User: How does this starting nanobody sit on its target, a RelE/StbE family addiction module toxin from Verrucomicrobiota?

Target: MDFKVIWTPRGLESLRSALEYVAERNPDAAARLGTAILRGVGRLEQFPHLGHVFHKLGRDDVREMPVRPYRVFYRVIEPQRVVYVLTVWHGARQEPDFQGDDIQ

Starting design: QVQLVETGGGLVQAGGSLRLSCATSGFSAPIFLRGWYRQAPGKERELVASIFDTGRTFYADSVKGRFTISRDNAKNTISLEMNSLKPDDTAVYYCNILAFLPGGGDNWGQGTQVTVSS

In silico complex, binder last:
Amino acid sequence: MDFKVIWTPRGLESLRSALEYVAERNPDAAARLGTAILRGVGRLEQFPHLGHVFHKLGRDDVREMPVRPYRVFYRVIEPQRVVYVLTVWHGARQEPDFQGDDIQ
Amino acid sequence: QVQLVETGGGLVQAGGSLRLSCATSGFSAPIFLRGWYRQAPGKERELVASIFDTGRTFYADSVKGRFTISRDNAKNTISLEMNSLKPDDTAVYYCNILAFLPGGGDNWGQGTQVTVSS
């Protein structure tokens, strides 16, 4: 039926880091951003392909969706009907490095 | 469903103190962020204090040094200690939470009225 969405340990820490960074400047903005990210990720249960493929990896199972100013990277594993949320990444940073344990 | 029940509001004179409490229940995922919000008549709901699952706290500038947020995970409660209250603090106060896989998003309780008289 629906996909199961699982936050990886790195995904959880990146969300916390992003929200704490925003909260230092505007706690209300951090709460709104957190809500938007969690709602966007929640939609992946029904629509795992909402984001577009992150082509730099040369594979088609890692996708990203924007929740400005952040990008949410996730991996879709079709046979298991699972989505792993890999990282929450600020759009102005160099793109994340997904090697080894990140793409398990 | 997440259920949120606010208590502890009331009428208090300026300079006084109140302690609000929020009982949380019905969540199926770890709570990541907890917050207290307020809404005065004719205004948008605004966050006044938040606490992350790490224990870090953040406050709106208008309440810094006067309000303290805390949590008790064993009792599933969130508290707001309000000191040096001002008439501008008059509002309905709400708690809310963010969990990693929330089912509903916008589940708000009825809130608790705080009225600060001069």
């Amino acid at each position: 039926m629906d996909f199961k969405v699982i936050w990886t340990p790195r995904g959880l820490e990146s969300l916390r880091s992003a929200l704490e960074y925003v909260a230092e400047r505007n706690p209300d903005a951090a709460a709104r951003l957190g809500t938007a990210i969690l709602r966007g990720v929640g939609r992946l249960e029904q629509f795992p392909h909402l984001g577009h493929v992150f082509h730099k990896l040369g594979r088609d199972d890692v996708r990203e969706m924007p929740v400005r100013p952040y990008r949410v990277f996730y991996r879709v594993i079709e046979p298991q009907r699972v989505v792993y949320v890999l990282t929450v990444w600020h759009g102005a940073r160099q793109e994340p490095d997904f090697q080894g344990d990140d793409i398990q | 469903q997440v259920q949120l029940v606010e208590t502890g509001g009331g009428l208090v004179q300026a300079g006084g103190s109140l302690r609000l409490s929020c009982a949380t229940s019905g969540f199926s995922a770890p709570i990541f962020l907890r917050g207290w919000y307020r809404q005065a008549p004719g205004k948008e709901r605004e966050l006044v204090a938040s606490i992350f699952d790490t224990g870090r706290t953040f406050y709106a500038d208008s309440v810094k040094g006067r309000f303290t947020i805390s949590r008790d995970n064993a009792k599933n409660t969130i508290s707001l200690e309000m000191n040096s209250l001002k008439p501008d603090d008059t509002a309905v106060y709400y708690c809310n939470i963010l969990a990693f896989l929330p089912g509903g998003g916008d589940n708000w309780g009825q809130g608790t009225q705080v009225t600060v008289s001069s």

Expert: All structures and outcomes here are computed predictions, not measurements. Numbering is sequential along each chain.

The binder's CDR2 lies against a target helix: Phe52 packs against target Leu19, Glu20 and Ala23, and Phe58 against target Ala23, Glu24 and Pro27. Binder Asp53 forms a salt bridge with target Arg16, Thr54 hydrogen-bonds to target Glu20, and Arg56 pairs with target Glu20 and Glu24. Framework Leu47 meets target Pro27 and Asp28.

On more hydrophobic ground, CDR1 Phe32 covers target Leu15 and Leu19. In CDR3, Leu98 meets target Gly34 and Leu38, Phe100 meets target Trp7, Leu12 and Leu15, and Asp106 pairs with target Arg39. Edits always apply to the parent, the best binder so far.

User: What does p.Phe58Leu/p.Phe100Tyr do?

Expert: Predicted affinity decreases sharply. In CDR2, the smaller Leu58 keeps target Ala23 and Pro27 but loses Glu24. In CDR3, Tyr100 leaves target Leu12 and Leu15 for Val5, Leu38, Val41 and Gly42, and hydrogen-bonds to Glu45. Either the reduced coverage or the relocated ring could be responsible.

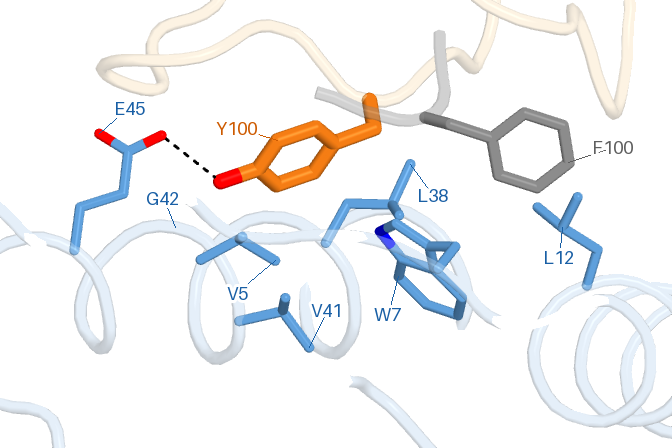
The p.Phe100Tyr edit, with the old side chain gray, the new one orange, and target residues including Trp7, Leu12 and Glu45 blue. In every panel, a dashed line is a polar contact in that particular model; only those that persist from model to model count as bonds in the text.

User: And p.Ala99Arg/p.Leu101Lys/p.Gly105Val/p.Asp106Glu?

Expert: This CDR3 design is predicted to be beneficial and becomes the parent. Gly105 has no stable contact, whereas Val105 rests against target Thr35, Leu38 and Arg39. Binder Arg99 and Lys101 only graze the target, and Glu106 loses the salt bridge to target Arg39. Binder Leu33 and Pro102 gain contact with target Ala31 and Val41, respectively. Valine's added nonpolar surface plausibly helps, though no edit is isolated.

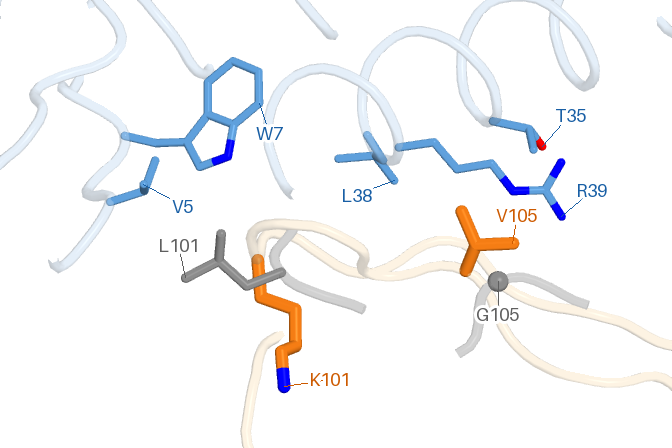
The p.Gly105Val/p.Leu101Lys edits with target Trp7, Thr35, Leu38 and Arg39.

User: How does p.Phe58Asp/p.Leu98Gly fare?

Expert: It comes out far behind in the prediction, with no reliable placement. In the parent, Phe58 spans target Glu20, Ala23, Glu24 and Pro27, so aspartate would face like charges. Glycine also removes the side chain covering target Gly34 and Leu38.

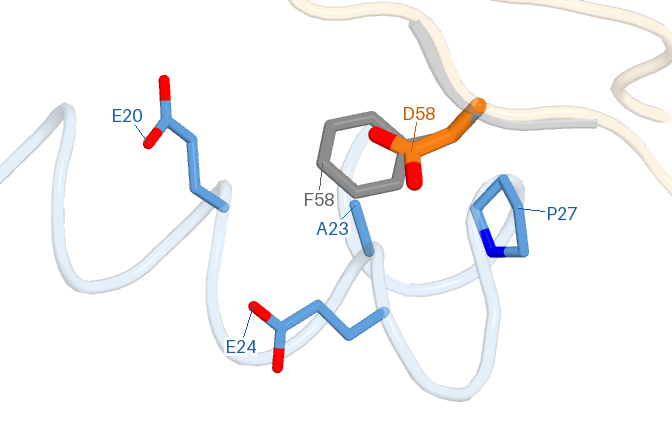
The p.Phe58Asp edit, overlaid on the parent's pose, with target Glu20, Ala23, Glu24 and Pro27.

User: What about p.Arg56Lys/p.Phe58Val?

Expert: The pair is predicted to weaken binding greatly, and the binder's position becomes uncertain. Lysine keeps the charge but may not bridge target Glu20 and Glu24 as arginine's broad tip does. Valine probably covers less of the helix than phenylalanine.

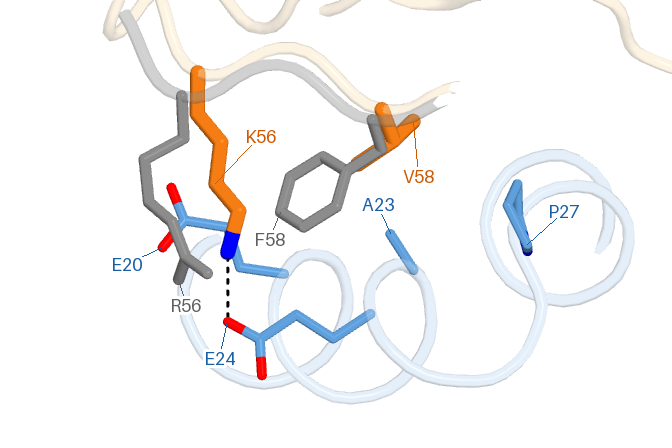
The p.Arg56Lys/p.Phe58Val edits with target Glu20, Ala23, Glu24 and Pro27.

User: What happens with p.Thr54Ser/p.Arg56Lys/p.Phe58Ala/p.Pro102Gly?

Expert: This is predicted to be strongly deleterious. None of the new residues holds a stable contact. CDR2 loses its hydrogen bond and salt bridges to the target glutamates, along with Phe58's packing, while CDR3 loses proline's contact with target Val5 and Val41. Even the conservative swaps fail to preserve their interactions in this combination.

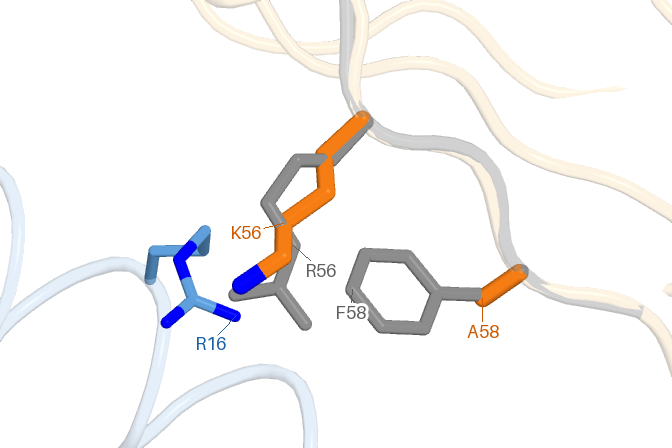
The p.Arg56Lys/p.Phe58Ala edits with target Arg16, the parent overlaid on the new pose.

User: And p.Phe52Tyr/p.Tyr59Phe/p.Pro102Gly/p.Gly104Pro?

Expert: Predicted affinity decreases steeply, and no dependable complex emerges. Tyr52 adds a hydroxyl to the ring lying against target Leu19, Glu20 and Ala23, while the parent's Tyr59 in CDR2 only brushes target Pro27. Moving a rigid proline within CDR3 may distort the loop beside target Leu38 and Val41.

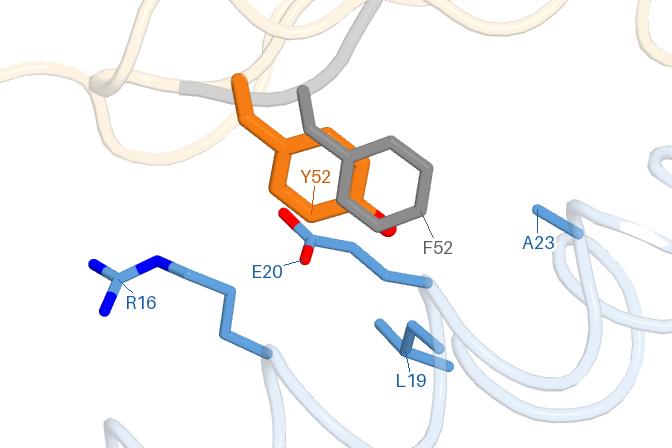
The p.Phe52Tyr edit with target Arg16, Leu19, Glu20 and Ala23.

User: How about p.Phe32Pro/p.Leu33Phe/p.Asp53Tyr/p.Pro102Arg?

Expert: The prediction puts it far behind, without a trustworthy pose. The edits remove the CDR1 ring from target Leu15, Leu19 and Leu38, add bulk beside target Ala31, and eliminate the charge paired with target Arg16. Arginine also brings charge toward target Val5 and Val41. Any of these could hurt.

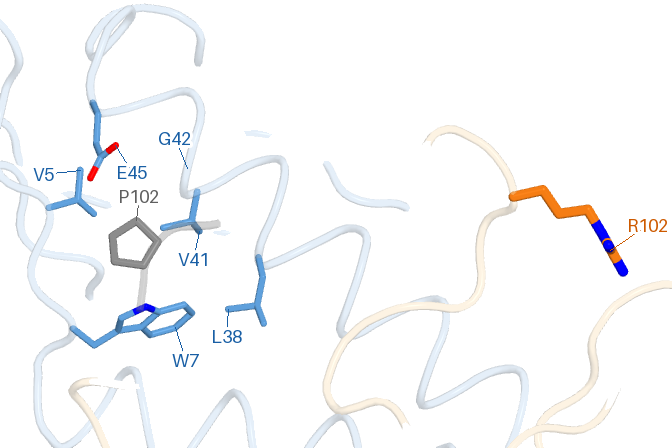
The p.Pro102Arg edit, overlaid on the parent's pose, with target Val5, Trp7, Val41 and Glu45.

User: What is the effect of p.Phe52Leu/p.Leu98Tyr/p.Lys101Arg/p.Val105Tyr?

Expert: It is predicted to weaken binding severely, leaving the pose unresolved. The parent's Leu98 and Val105 fit against the helix around target Leu38, where tyrosines may be too bulky. Leucine at binder position 52 also gives up a flat aromatic face.

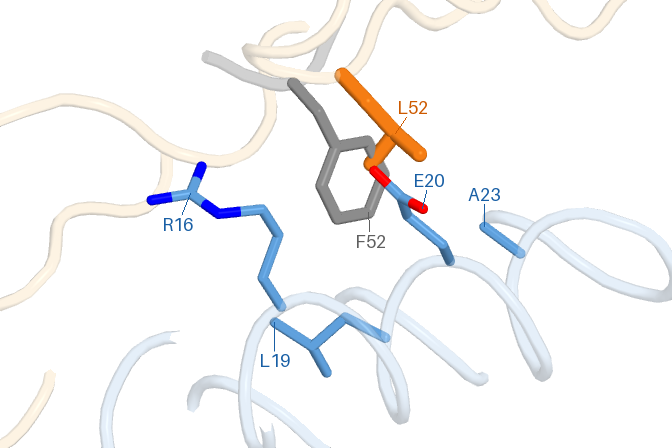
The p.Phe52Leu edit with target Arg16, Leu19, Glu20 and Ala23.

User: And p.Phe52Met/p.Lys101Gln/p.Pro102Lys/p.Gly104Tyr?

Expert: This design comes out behind in the prediction. Met52 touches target Arg16 and Glu20, giving up Leu19 and Ala23. Binder Lys102 meets target Glu45 instead of the valines, and Gln101 makes no lasting contact. Binder Tyr104 gains target Thr35 and Arg39, apparently too little to offset the lost hydrophobic packing.

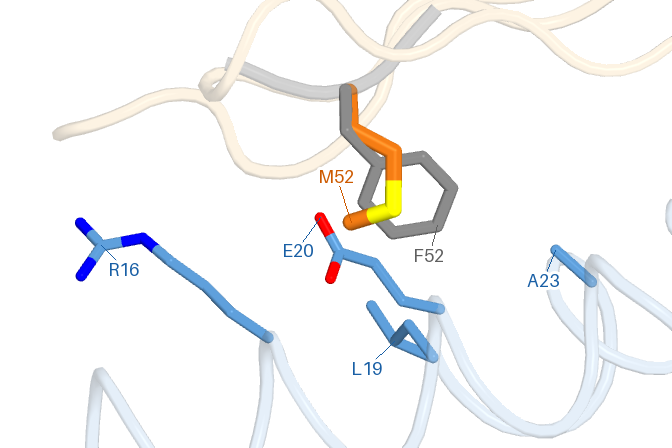
The p.Phe52Met edit with target Arg16, Leu19, Glu20 and Ala23.

User: What does p.Phe32Ser/p.Leu33Lys do?

Expert: Predicted affinity decreases greatly, and the binder cannot be placed with confidence. In the parent, these CDR1 residues cover target Leu15, Leu19, Leu38 and Ala31. A small polar serine and a charged lysine probably suit that greasy surface poorly.

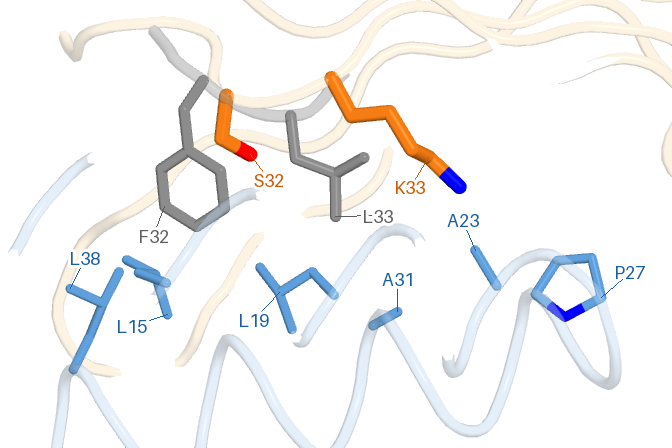
The p.Phe32Ser/p.Leu33Lys edits with target Leu15, Leu19, Ala31 and Leu38.

User: How does p.Arg56Trp/p.Phe100Ile compare?

Expert: It is predicted to be highly deleterious, with no settled pose. Neutral tryptophan cannot replace arginine's salt bridges to target Glu20 and Glu24. That is a likely cost, although isoleucine also replaces the CDR3 ring touching target Leu12.

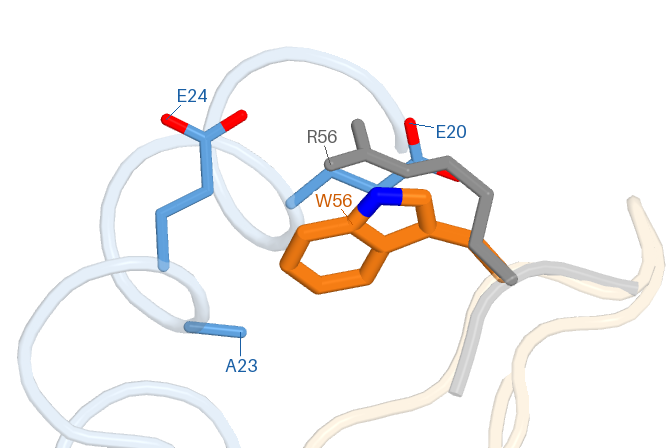
The p.Arg56Trp edit, overlaid on the parent's pose, with target Glu20, Ala23 and Glu24.

User: What about p.Phe52Tyr/p.Arg99Val/p.Pro102Met/p.Gly104Trp?

Expert: It falls far behind in the prediction, and the binder shifts. Tyr52 trades target Leu19 and Ala23 for Arg16, while binder position 99 stays peripheral. Met102 leaves the target valines and makes a backbone hydrogen bond to target Arg39, and Trp104 bonds to target Ala31 and Thr35. These gains may come at the expense of the original fit, since binder Leu47 loses its hydrogen bond to target Asp28.

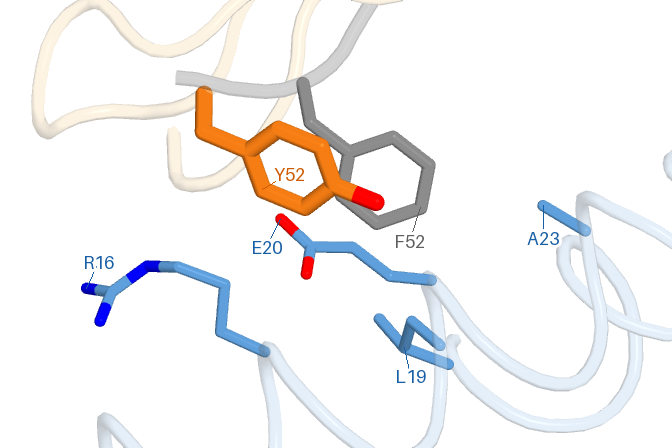
The p.Phe52Tyr edit with target Arg16, Leu19, Glu20 and Ala23.

User: And p.Asp53Pro/p.Phe58Asp/p.Tyr59Lys/p.Pro102Arg?

Expert: Binding is predicted to weaken drastically, and no credible arrangement appears. Proline removes the charge pairing with target Arg16, aspartate again replaces the ring beside the target glutamates, and arginine replaces the proline on the target valines. Their separate costs are unknown.

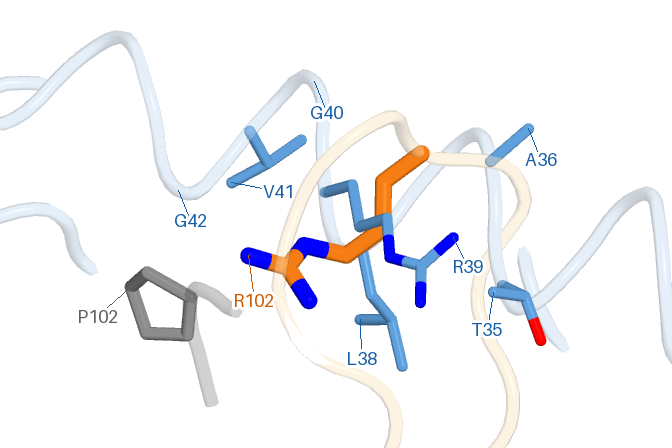
The p.Pro102Arg edit, overlaid on the parent's pose, with target Thr35, Leu38, Arg39 and Val41.

User: What happens with p.Phe58Tyr/p.Leu98His/p.Gly103Ile/p.Val105Asn?

Expert: A large decrease in predicted affinity follows, with the pose uncertain. Histidine and asparagine put polar groups where CDR3 covers target Leu38. The parent's Gly103 hydrogen-bonds to that leucine backbone to backbone, a geometry isoleucine may disturb. The effect of Tyr58's hydroxyl cannot be separated out.

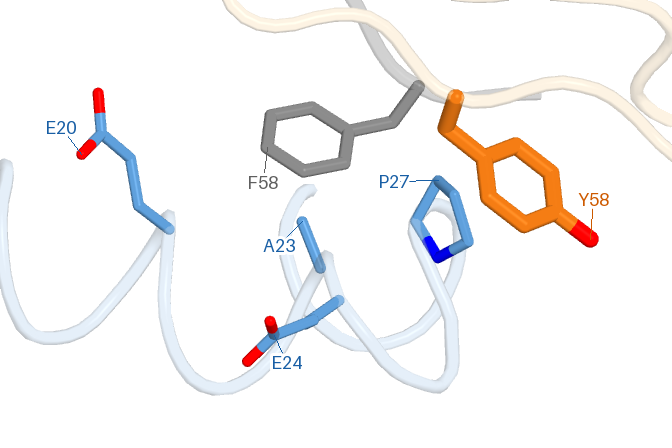
The p.Phe58Tyr edit with target Glu20, Ala23, Glu24 and Pro27.

User: How does p.Phe58Arg/p.Gly103Trp fare?

Expert: The pair is predicted to be strongly deleterious. Arg58 stays against target Glu20 and Glu24 but loses Ala23 and Pro27. Trp103 exchanges glycine's backbone hydrogen bond for broad packing around target Trp7 and Val41 and a hydrogen bond to Glu45. The binder shifts, however, and CDR1 loses contacts with target Leu38 and Ala31, suggesting that the new packing disrupts the fit elsewhere.

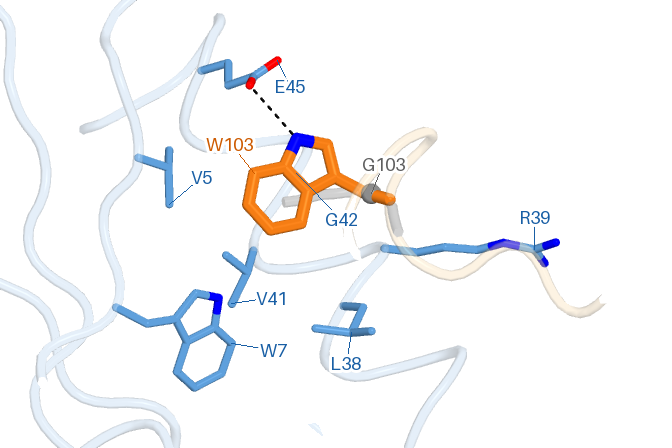
The p.Gly103Trp edit with target Val5, Trp7, Leu38, Val41 and Glu45.

User: And p.Phe32Leu/p.Phe100Lys?

Expert: Predicted affinity increases, so this becomes the parent. In CDR1, Leu32 keeps target Leu15, loses Leu19 and Leu38, and gains Arg16. In CDR3, Lys100 still lies against target Leu12, probably through its hydrocarbon stem, although its charge sits near the likewise positive target Arg16. Binder Pro102 adds contact with target Trp7. These contacts do not clearly explain the gain, and neither edit is tested alone.

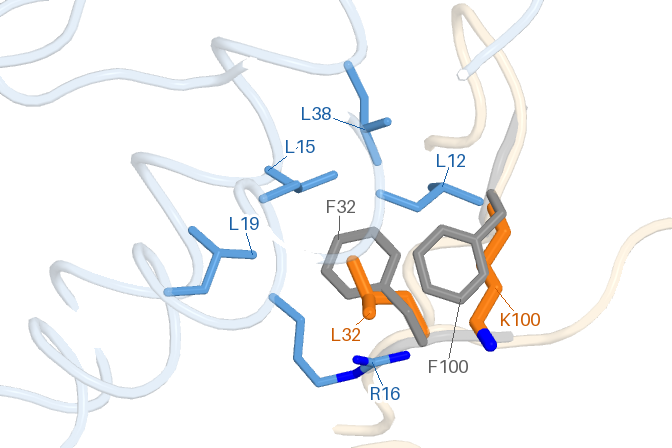
The p.Phe32Leu/p.Phe100Lys edits with target Leu12, Leu15, Arg16, Leu19 and Leu38.

User: Which design is best overall?

Expert: The one carrying p.Phe32Leu/p.Ala99Arg/p.Phe100Lys/p.Leu101Lys/p.Gly105Val/p.Asp106Glu comes out far ahead of the start in the prediction, with a confidently modelled interface.

Its sequence is: QVQLVETGGGLVQAGGSLRLSCATSGFSAPILLRGWYRQAPGKERELVASIFDTGRTFYADSVKGRFTISRDNAKNTISLEMNSLKPDDTAVYYCNILRKKPGGVENWGQGTQVTVSS

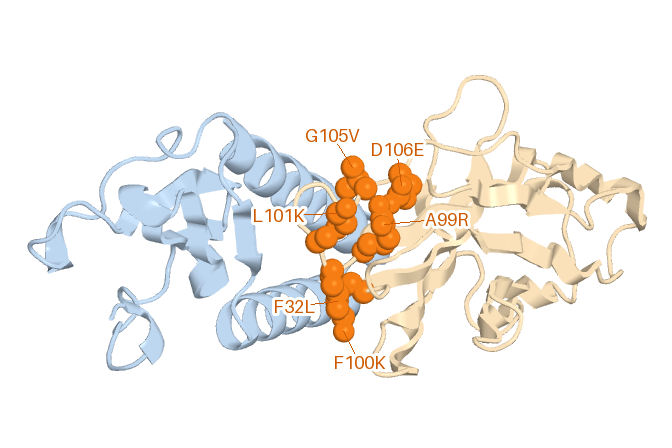
The whole final complex, with the target pale blue, the binder pale orange, and side chains that differ from the start as orange spheres.

User: What does this target want from a binder?

Expert: The predictions favor a CDR2 that matches the target helix in shape and charge: Phe52 and Phe58 around target Ala23, Asp53 opposite target Arg16, Thr54 bonding to target Glu20, and Arg56 bridging target Glu20 and Glu24. Framework Leu47 holds target Pro27 and Asp28.

Elsewhere they favor moderately sized nonpolar side chains: binder Leu32 on target Leu15, Leu33 on target Ala31, Leu98 and Val105 around target Leu38, and Pro102 on target Val5, Trp7 and Val41. Binder Gly103 supplies a backbone hydrogen bond, and positions 32 and 100 need not be aromatic.

Because edits always come in groups, each preference is an inference. The predictions argue against replacing the CDR2 phenylalanines, breaking CDR2's charge pairs, making binder positions 32, 33, 98 or 105 polar, and crowding positions 102 to 105 with bulky residues, even ones that make new contacts.